Substitutions in an antibody against a bacterial YdhG-like protein

The target is a bacterial YdhG-like domain-containing protein, and the sequence here may be just one domain of it.

Target sequence: MRLAELKTKPTQVSVEAFLDSVEHPVRRADGKALREMMERVTGEPAAMWGPSIIGFGTYHYRYASGHEGDMCRIGFSPRAANLVLYVGGFPDYEALLAKLGKHKLSKACLYLNKLADVDLGVLEEITRKSYAATQDINECPVC

The binder is an antibody Fv, made of a heavy and a light variable domain.

Starting sequences: VH: QVQLVQSGAEVKKPGASVKVSCKAFGYNFTEHHMHWVRQAPGQGLEWVGWISHNGSYMNYAQKFQGRVTMTRDTSISTAYMELSRLRSDDTAVYYCARSHLENGALVIWGQGTMVTVSS VL: DIQMTQSPSSVSASVGDRVTIACRASESVFDSLNWYQQRPGKAPQLLIYAASNLHSGVPSRFSGSGSGTDFTLTINSLQPEDFATYYCQQNEFLQQTFGGGTKLEIK

The two are predicted to dock like this:
């Protein structure tokens, strides 16, 4: 692993600055709430994974092509139109999604317009089970 | 009415810097990002970057990293883009553009500022 | 960076024709794909956001479709004012990218 790659990950302060910079006031507030909930549920500090992904935990992946690297175990990204959550990959995921409220699924990612659209207790359970399921270091979330 | 009014055309020599201004009217300046997009003569649109609504975060296209600086002055509702170490292929029209809050598309555009880099 | 490829690079058509312009992303941008029209000597103008939503004031002869990597702008029954250059743009990622453009010329 190159030393420069270790130094490109944002600090905790950088996550706070990024969240403050989110343009949409509802998504900004929801991003802060998600960060707090995911830190509590995972016990991991939030870190920036690239320019817009706030991630929790670390796992190593290896593709069949031979490409490999590190990725957060779960995370989210506040986007222009929505919040993208990098969660799932556990047996009763679909059952919890049915109780969640308004959402969309695309390519293994969970899309929310705002946290007010969903049951926060269900979302917390999805987060907890997603994080537990990614303990397998070879799992590679696609988003 | 909502509009973005940019500073006038500039002629610069290679190696110099240019700072283009973009003054916002008719909306709350501090609620929106400001994007910059350029277009070389006869060429397509090229995204340069954005500065966040509160001025605390900037995201630049990789080819401009280290040469571009975006700032804003909320007291006069004005955004700036400065490009340094100019070369002839930086000759272009530079646009500021405001994103739509809900979807991020570039909905309001300035009139453009021609920057010519020649010896 | 995500590469955005437009085709064709130019097209000649007559008033009243239907024209289709394609845009392909090098990786999925979901539905975060916008279309802009630029008339000669003017700033670009937003036509379509989020793949298929018409921006306010855009005539209904314009439509967008697609998701993921493949997107289409369709102009039904071309009008004289539609002869312009059209650009797609992805805003899924913070590093935003425009396509190379498609020049629509009068035949």
């Amino acid at each position: 692993m190159r030393l420069a790659e270790l130094k490109t990950k944002p600090t905790q302060v950088s996550v706070e600055a990024f969240l403050d910079s989110v343009e949409h006031p509802v998504r900004r507030a929801d991003g802060k709430a998600l960060r707090e909930m995911m830190e509590r549920v995972t016990g991991e500090p939030a870190a920036m994974w690239g320019p817009s992904i706030i991630g929790f935990g670390t796992y190593h992946y290896r593709y069949a092509s031979g490409h490999e690297g590190d990725m957060c175990r779960i995370g989210f990204s506040p986007r222009a139109a929505n919040l993208v959550l990098y969660v799932g990959g556990f047996p009763d995921y679909e059952a919890l999604l049915a109780k969640l409220g308004k959402h969309k699924l695309s390519k293994a990612c969970l899309y929310l317009n705002k946290l007010a659209d969903v049951d926060l207790g269900v979302l917390e359970e999805i987060t907890r089970k997603s994080y537990a399921a990614t303990q397998d270091i070879n799992e590679c979330p696609v988003c | 009415q909502v509009q973005l009014v940019q500073s006038g055309a500039e002629v610069k020599k290679p190696g110099a810097s240019v700072k283009v201004s973009c003054k916002a009217f008719g909306y709350n300046f501090t609620e929106h990002h400001m994007h910059w997009v350029r277009q070389a003569p006869g060429q397509g649109l090229e995204w340069v970057g954005w500065i966040s609504h509160n001025g605390s975060y900037m995201n630049y296209a990789q080819k401009f990293q280290g040469r571009v600086t975006m700032t804003r002055d909320t007291s006069i509702s004005t955004a700036y883009m400065e490009l340094s170490r100019l070369r002839s292929d930086d000759t272009a029209v530079y646009y500021c553009a405001r994103s739509h809050l809900e979807n991020g598309a570039l909905v309001i555009w300035g009139q453009g500022t021609m920057v010519t880099v020649s010896s | 960076d995500i590469q955005m490829t437009q085709s064709p690079s130019s097209v000649s058509a007559s008033v009243g024709d239907r024209v289709t312009i394609a845009c392909r992303a090098s990786e999925s941008v979901f539905d975060s794909l916008n279309w802009y029209q630029q008339r000669p000597g003017k700033a670009p103008q937003l036509l379509i956001y989020a793949a298929s939503n018409l921006h306010s004031g855009v005539p209904s002869r314009f439509s967008g479709s697609g998701s993921g990597t493949d997107f289409t702008l369709t102009i039904n029954s071309l009008q004289p004012e539609d002869f312009a250059t059209y650009y797609c743009q992805q805003n899924e990622f913070l590093q935003q990218t425009f396509g190379g453009g498609t020049k629509l010329e009068i035949k």

The site on the target takes in a stretch of helix and loop from Phe18 to Arg28, loops around Pro51 and Arg79, and strand residues Lys104, Ser106 and Tyr111. Numbering runs sequentially along each chain and follows no antibody scheme.

Every structure here, like every gain, loss or tie, is a computed estimate and not a measurement. Each step alters the incumbent, the best design so far, and is judged against it.

What happens to the starting design with heavy S52Q? Predicted affinity falls sharply. Heavy Ser52, in CDR-H2, rests against target Ser21, but the glutamine variant cannot be placed reliably on the target, so its contacts are unknown. Glutamine is much longer than serine, and a reasonable inference is that it lacks room.

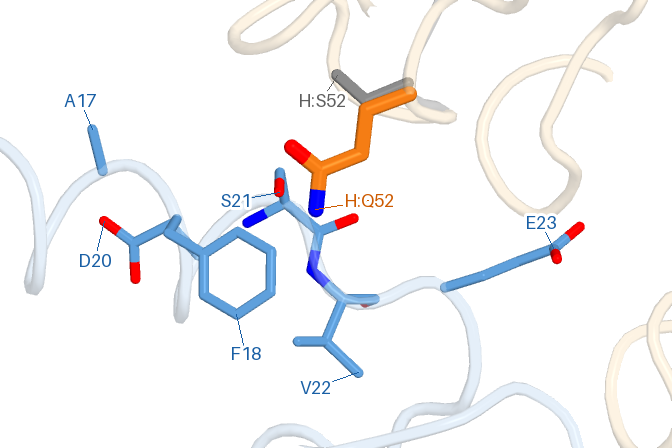
Heavy S52Q is overlaid on the earlier design's pose near target Asp20, Ser21 and Val22, with the old side chain gray, the new one orange and target residues blue. Throughout, dashed lines are the polar contacts of just the one model drawn; the description keeps to bonds found in a majority of the models.

How does heavy E31K + E102F fare? The pair is predicted to be very harmful. Heavy Glu31, in CDR-H1, only grazes target Glu23, whereas heavy Glu102, in CDR-H3, hydrogen-bonds to target His24 and forms a salt bridge with target Arg27. The variant yields no dependable model of the complex. Phenylalanine cannot supply those polar interactions, which may explain the loss, though the charge reversal at heavy position 31 could contribute.

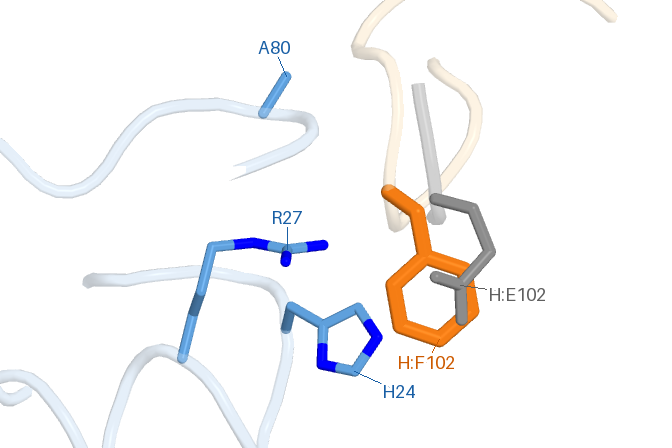
Heavy E102F is laid onto the earlier pose beside target His24, Arg27 and Ala80.

What about heavy S52R + E102I? Predicted affinity is far lower, and the variant's position on the target is uncertain. Arginine puts a long, charged side chain where serine meets target Ser21, while isoleucine removes the carboxylate serving target His24 and Arg27. Crowding and lost polar bonds are both plausible, and this step cannot separate them.

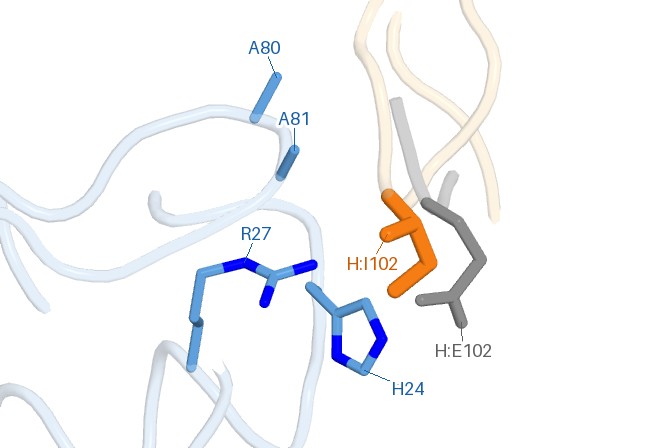
Heavy E102I is superimposed on the earlier pose with target His24, Arg27, Ala80 and Ala81.

Does heavy H32Y change anything? It is predicted to diminish binding. Heavy His32, in CDR-H1, has only marginal contact with target Glu23, and no trustworthy arrangement emerges with tyrosine. The larger ring might disturb the loop, but the contacts do not explain the result.

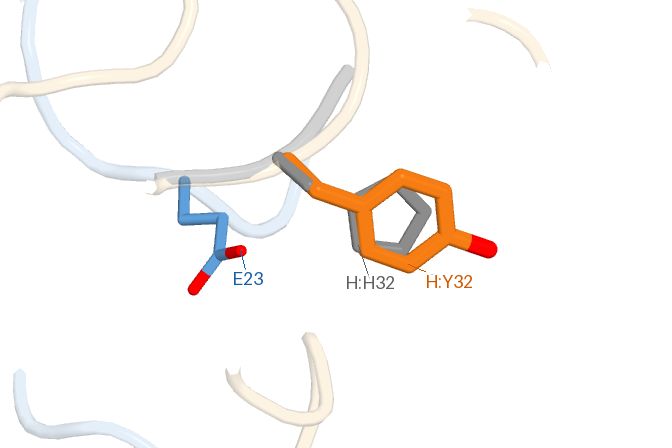
Heavy H32Y is set on the earlier pose near target Glu23.

What would you expect from heavy N103F? Predicted affinity falls steeply. Heavy Asn103, in CDR-H3, just brushes target Ala80, and where the phenylalanine variant sits is unresolved. A bulky, nonpolar ring may not suit the shape of this loop, though so faint a contact offers little evidence.

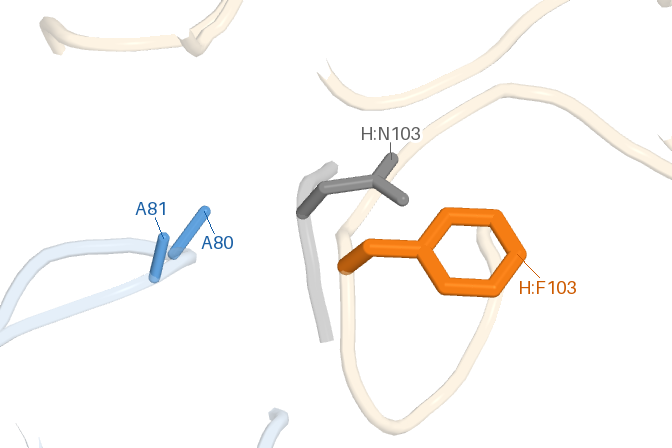
Heavy N103F is shown with target Ala80 and Ala81.

Where does heavy H33G + E102Q leave us? It is predicted to diminish binding greatly. Heavy His33, in CDR-H1, lies against target Glu23 and hydrogen-bonds to it through its own backbone, while heavy Glu102 engages target His24 and Arg27. The variant has no reliable placement. Glycine removes the ring and loosens the backbone, and glutamine keeps roughly the shape of glutamate without its charge. Either change could be responsible.

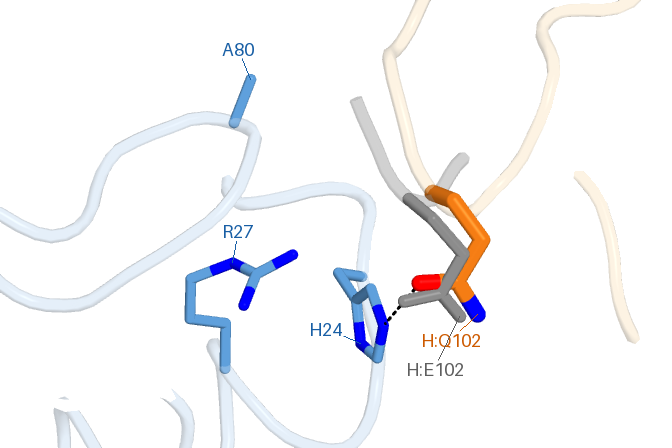
Heavy E102Q appears beside target His24, Arg27 and Ala80.

What does light L94F do? It is predicted to boost binding. Light Leu94, in CDR-L3, sits against target Pro51 and Ser52. Phenylalanine keeps both contacts and also reaches target Phe18, so its broad ring probably covers this largely nonpolar patch more fully. The variant becomes the incumbent, and light Phe94 is carried forward.

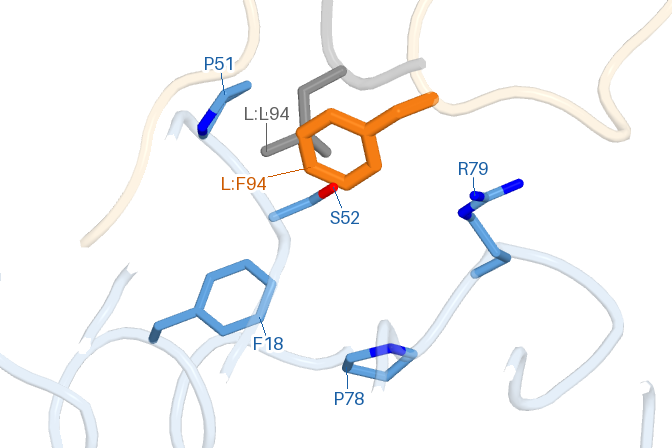
Light L94F is shown among target Phe18, Pro51, Ser52, Pro78 and Arg79.

How does heavy N54I + Y57I compare? Its predicted affinity is lower, so the incumbent stays. In CDR-H2, heavy Asn54 hydrogen-bonds to the backbone of target Asp20. Heavy Tyr57 lies against target Val13, Phe18 and Ser21 and bonds to the backbone of target Pro51. Afterward, heavy Ile54 touches target Asp20 and Ser21, and heavy Ile57 touches target Phe18 and Ser21, but both hydrogen bonds and the Val13 contact are gone. Heavy His53 also loses its bond to the backbone of target Val22. Nonpolar contact seems a poor replacement here, although neither substitution is tested alone.

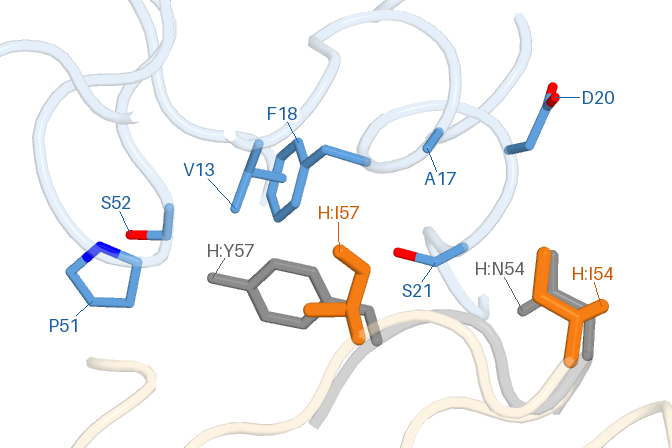
Heavy N54I + Y57I is drawn with target Val13, Phe18, Asp20, Ser21 and Pro51.

And what of light F30V? Predicted affinity rises. Light Phe30, in CDR-L1, spreads over target Lys104, Ser106 and Tyr111, while valine touches only Tyr111. Its neighbors gain, however: light Asp31 forms a salt bridge with target Lys104, and light Glu92 settles against target Tyr111. The smaller side chain may let them approach more closely. Light Val30 joins the incumbent.

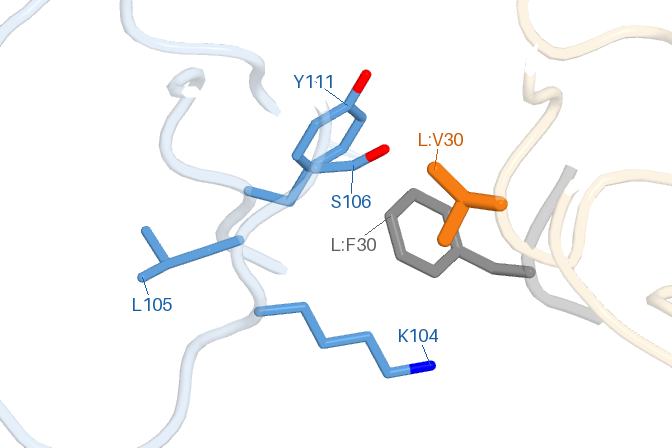
Light F30V appears with target Lys104, Leu105, Ser106 and Tyr111.

Which way does heavy H100K go? Predicted affinity is much lower. Heavy His100, in CDR-H3, scarcely meets target Glu23, and lysine finds no lasting partner on the target. Elsewhere, the incumbent's hydrogen bonds from heavy His53 to target Arg28 and from heavy Glu102 to target His24 disappear. This suggests that the histidine helps hold the heavy loops in position.

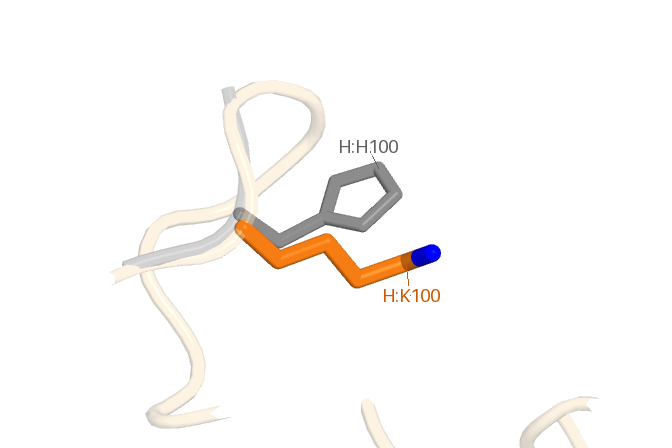
Heavy H100K is shown with no target residue near enough to draw.

What follows from heavy S52A? It is predicted to be harmless, with no clear gain, so the incumbent keeps serine. Alanine rests against target Ser21 just as serine does, and heavy His53 picks up contact with target Glu23. Taken with the glutamine and arginine variants, this suggests that small size matters more here than the hydroxyl group.

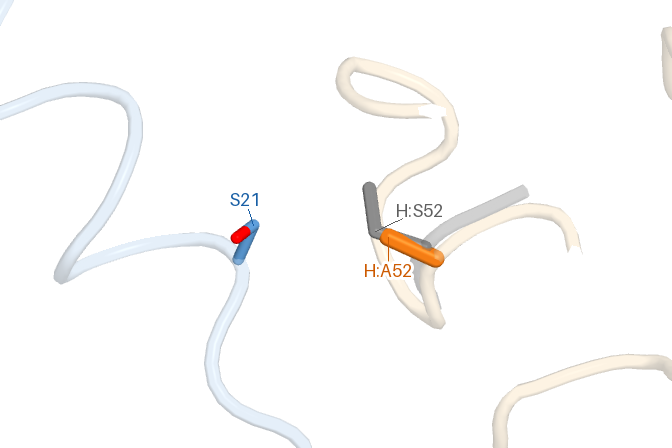
Heavy S52A is drawn next to target Ser21.

How about heavy H100Y? This substitution is predicted to be severely harmful. Heavy His100 makes only glancing contact with target Glu23, and the tyrosine variant cannot be positioned with any certainty. Direct contacts do not account for the loss. Since neither a flexible cation nor a larger aromatic stands in for histidine, a specific structural role seems likely.

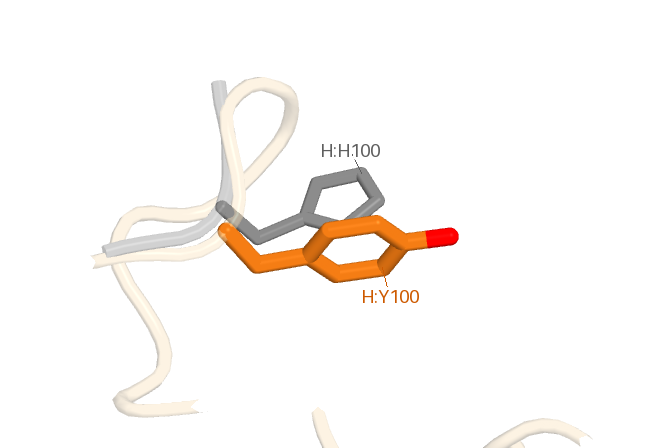
Heavy H100Y is overlaid on the earlier pose, with no target residue within drawing range.

What is the effect of heavy Y57R + G104S? Predicted affinity falls a long way, and the modelled complex is too uncertain to show new contacts. Arginine replaces the ring that covers target Val13, Phe18 and Ser21, along with the hydroxyl that can bond to the backbone of target Pro51. Heavy Gly104 hardly reaches target Ala80, but glycine may allow a turn in CDR-H3 that serine resists. The cost could come from either substitution or both.

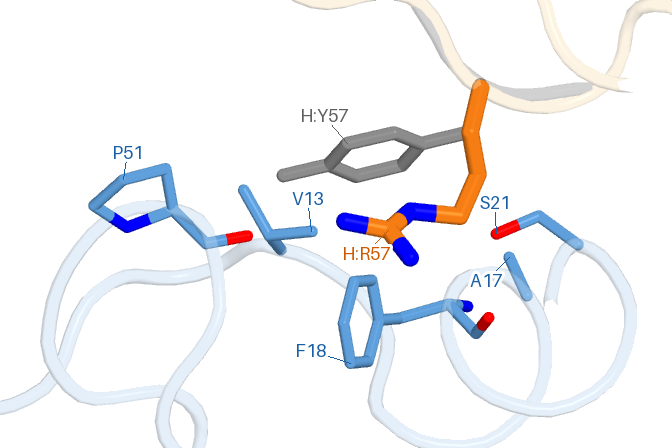
Heavy Y57R is laid onto the earlier pose near target Val13, Phe18, Ser21 and Pro51.

What comes of light D31E + E92D? The pair is predicted to be helpful. Light Glu31 keeps the salt bridge that aspartate makes with target Lys104. In CDR-L3, the shorter light Asp92 gives up a salt bridge with target Arg79 and a hydrogen bond to target Asn82, and pairs with target Lys107 instead. It retains its backbone hydrogen bond to target Arg79, as well as its hydrogen bond and packing with target Tyr111. Target Lys107 also gains a backbone hydrogen bond with light Ser28 and loses its salt bridge with light Glu27. Net charge is unchanged, so the benefit probably lies in how the acids are placed. Both substitutions enter the incumbent, and neither can be credited alone.

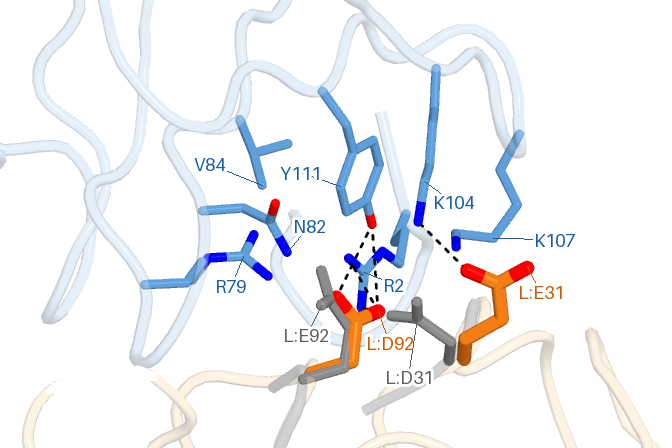
Light D31E + E92D is shown with target Arg79, Asn82, Lys104, Lys107 and Tyr111.

Does light S28Y shift the balance? Predicted affinity stays about level, and the incumbent stands. Light Ser28, in CDR-L1, hydrogen-bonds to target Ser106, and both touches target Lys107 and makes a backbone hydrogen bond with it. Tyrosine simply lies against target Ser106, and the salt bridge from light Asp92 to target Lys107 is lost. The ring may compensate, but the contacts leave the tie unexplained.

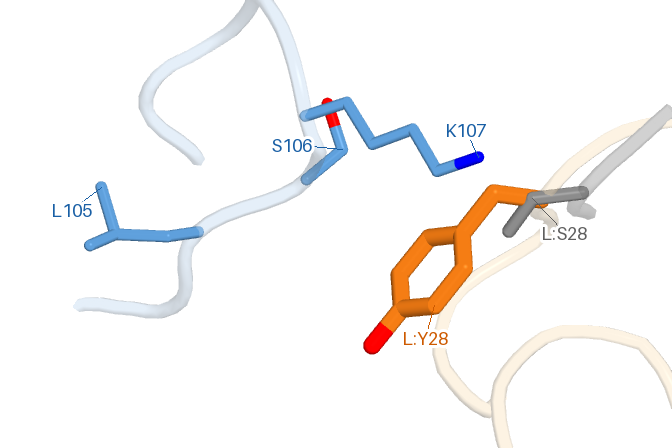
Light S28Y appears beside target Leu105, Ser106 and Lys107.

What do you make of heavy E31D + light F94I? Together they are predicted to diminish binding, and neither is kept. Heavy position 31 only skims target Glu23 with either acid. Light Ile94 still meets target Ser52 but loses the contacts that phenylalanine makes with target Phe18 and Pro51. That lost coverage is the likelier cause, in keeping with the leucine comparison, although this step does not isolate it.

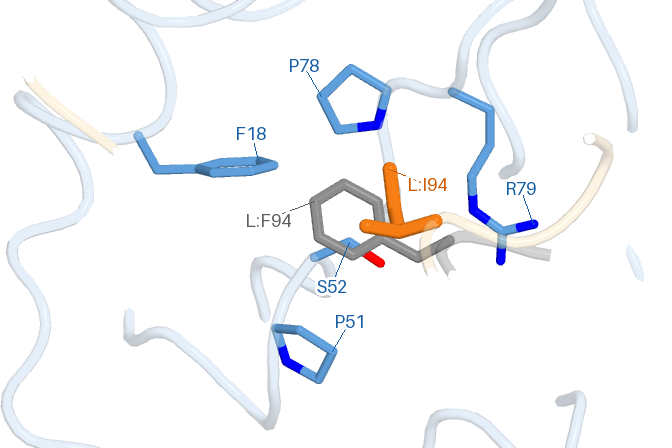
Light F94I is drawn among target Phe18, Pro51, Ser52, Pro78 and Arg79.

The best design overall carries light F30V + D31E + E92D + L94F, with the heavy chain unchanged. Its predicted affinity is far higher than that of the start, and its interface is modelled with confidence.

Final sequences: VH: QVQLVQSGAEVKKPGASVKVSCKAFGYNFTEHHMHWVRQAPGQGLEWVGWISHNGSYMNYAQKFQGRVTMTRDTSISTAYMELSRLRSDDTAVYYCARSHLENGALVIWGQGTMVTVSS VL: DIQMTQSPSSVSASVGDRVTIACRASESVVESLNWYQQRPGKAPQLLIYAASNLHSGVPSRFSGSGSGTDFTLTINSLQPEDFATYYCQQNDFFQQTFGGGTKLEIK

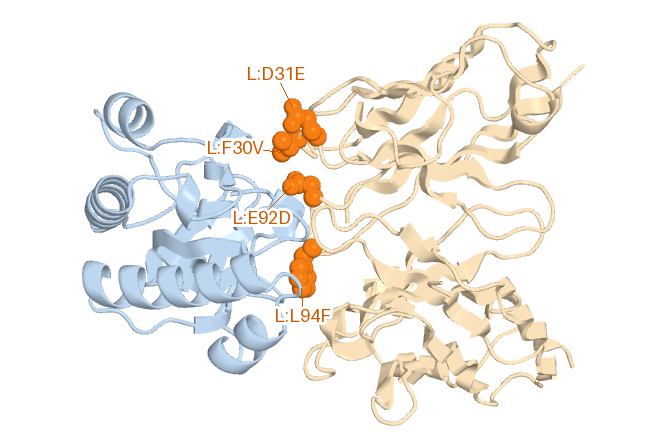
The whole final complex is shown with the target pale blue, the binder pale orange and the side chains that differ from the start as orange spheres.

So what does this target want from a binder? On the light chain, the predictions favor an aromatic ring at position 94 that spans target Phe18, Pro51 and Ser52, and a compact valine at position 30 against target Tyr111. They also favor acids facing target Lys104 and Lys107, with light Glu31 and Asp92 as the preferred pair. Light position 28 accepts serine or tyrosine.

On the heavy chain, the predictions favor preserving the largely polar fit to target Asp20 through Arg28. Heavy His33 and Ser99 bond to target Glu23, heavy His53 and Asn54 bond to the target backbone, and heavy Leu101 covers target Glu23 to Pro25, although heavy positions 53, 99 and 101 are never varied. Heavy position 52 does best small, as serine or alanine. Heavy Tyr57, with its ring and hydroxyl, and heavy Glu102, whose partner in the final model is target His24, both look worth keeping, though they are changed only alongside other residues.

The predictions argue against long side chains at heavy position 52, against trading the hydrogen-bonding residues of CDR-H2 for purely nonpolar ones, and against assuming that a residue with little target contact is free to change. Heavy His32, His100 and Asn103 hardly meet the target, yet every replacement tried there lowers predicted affinity.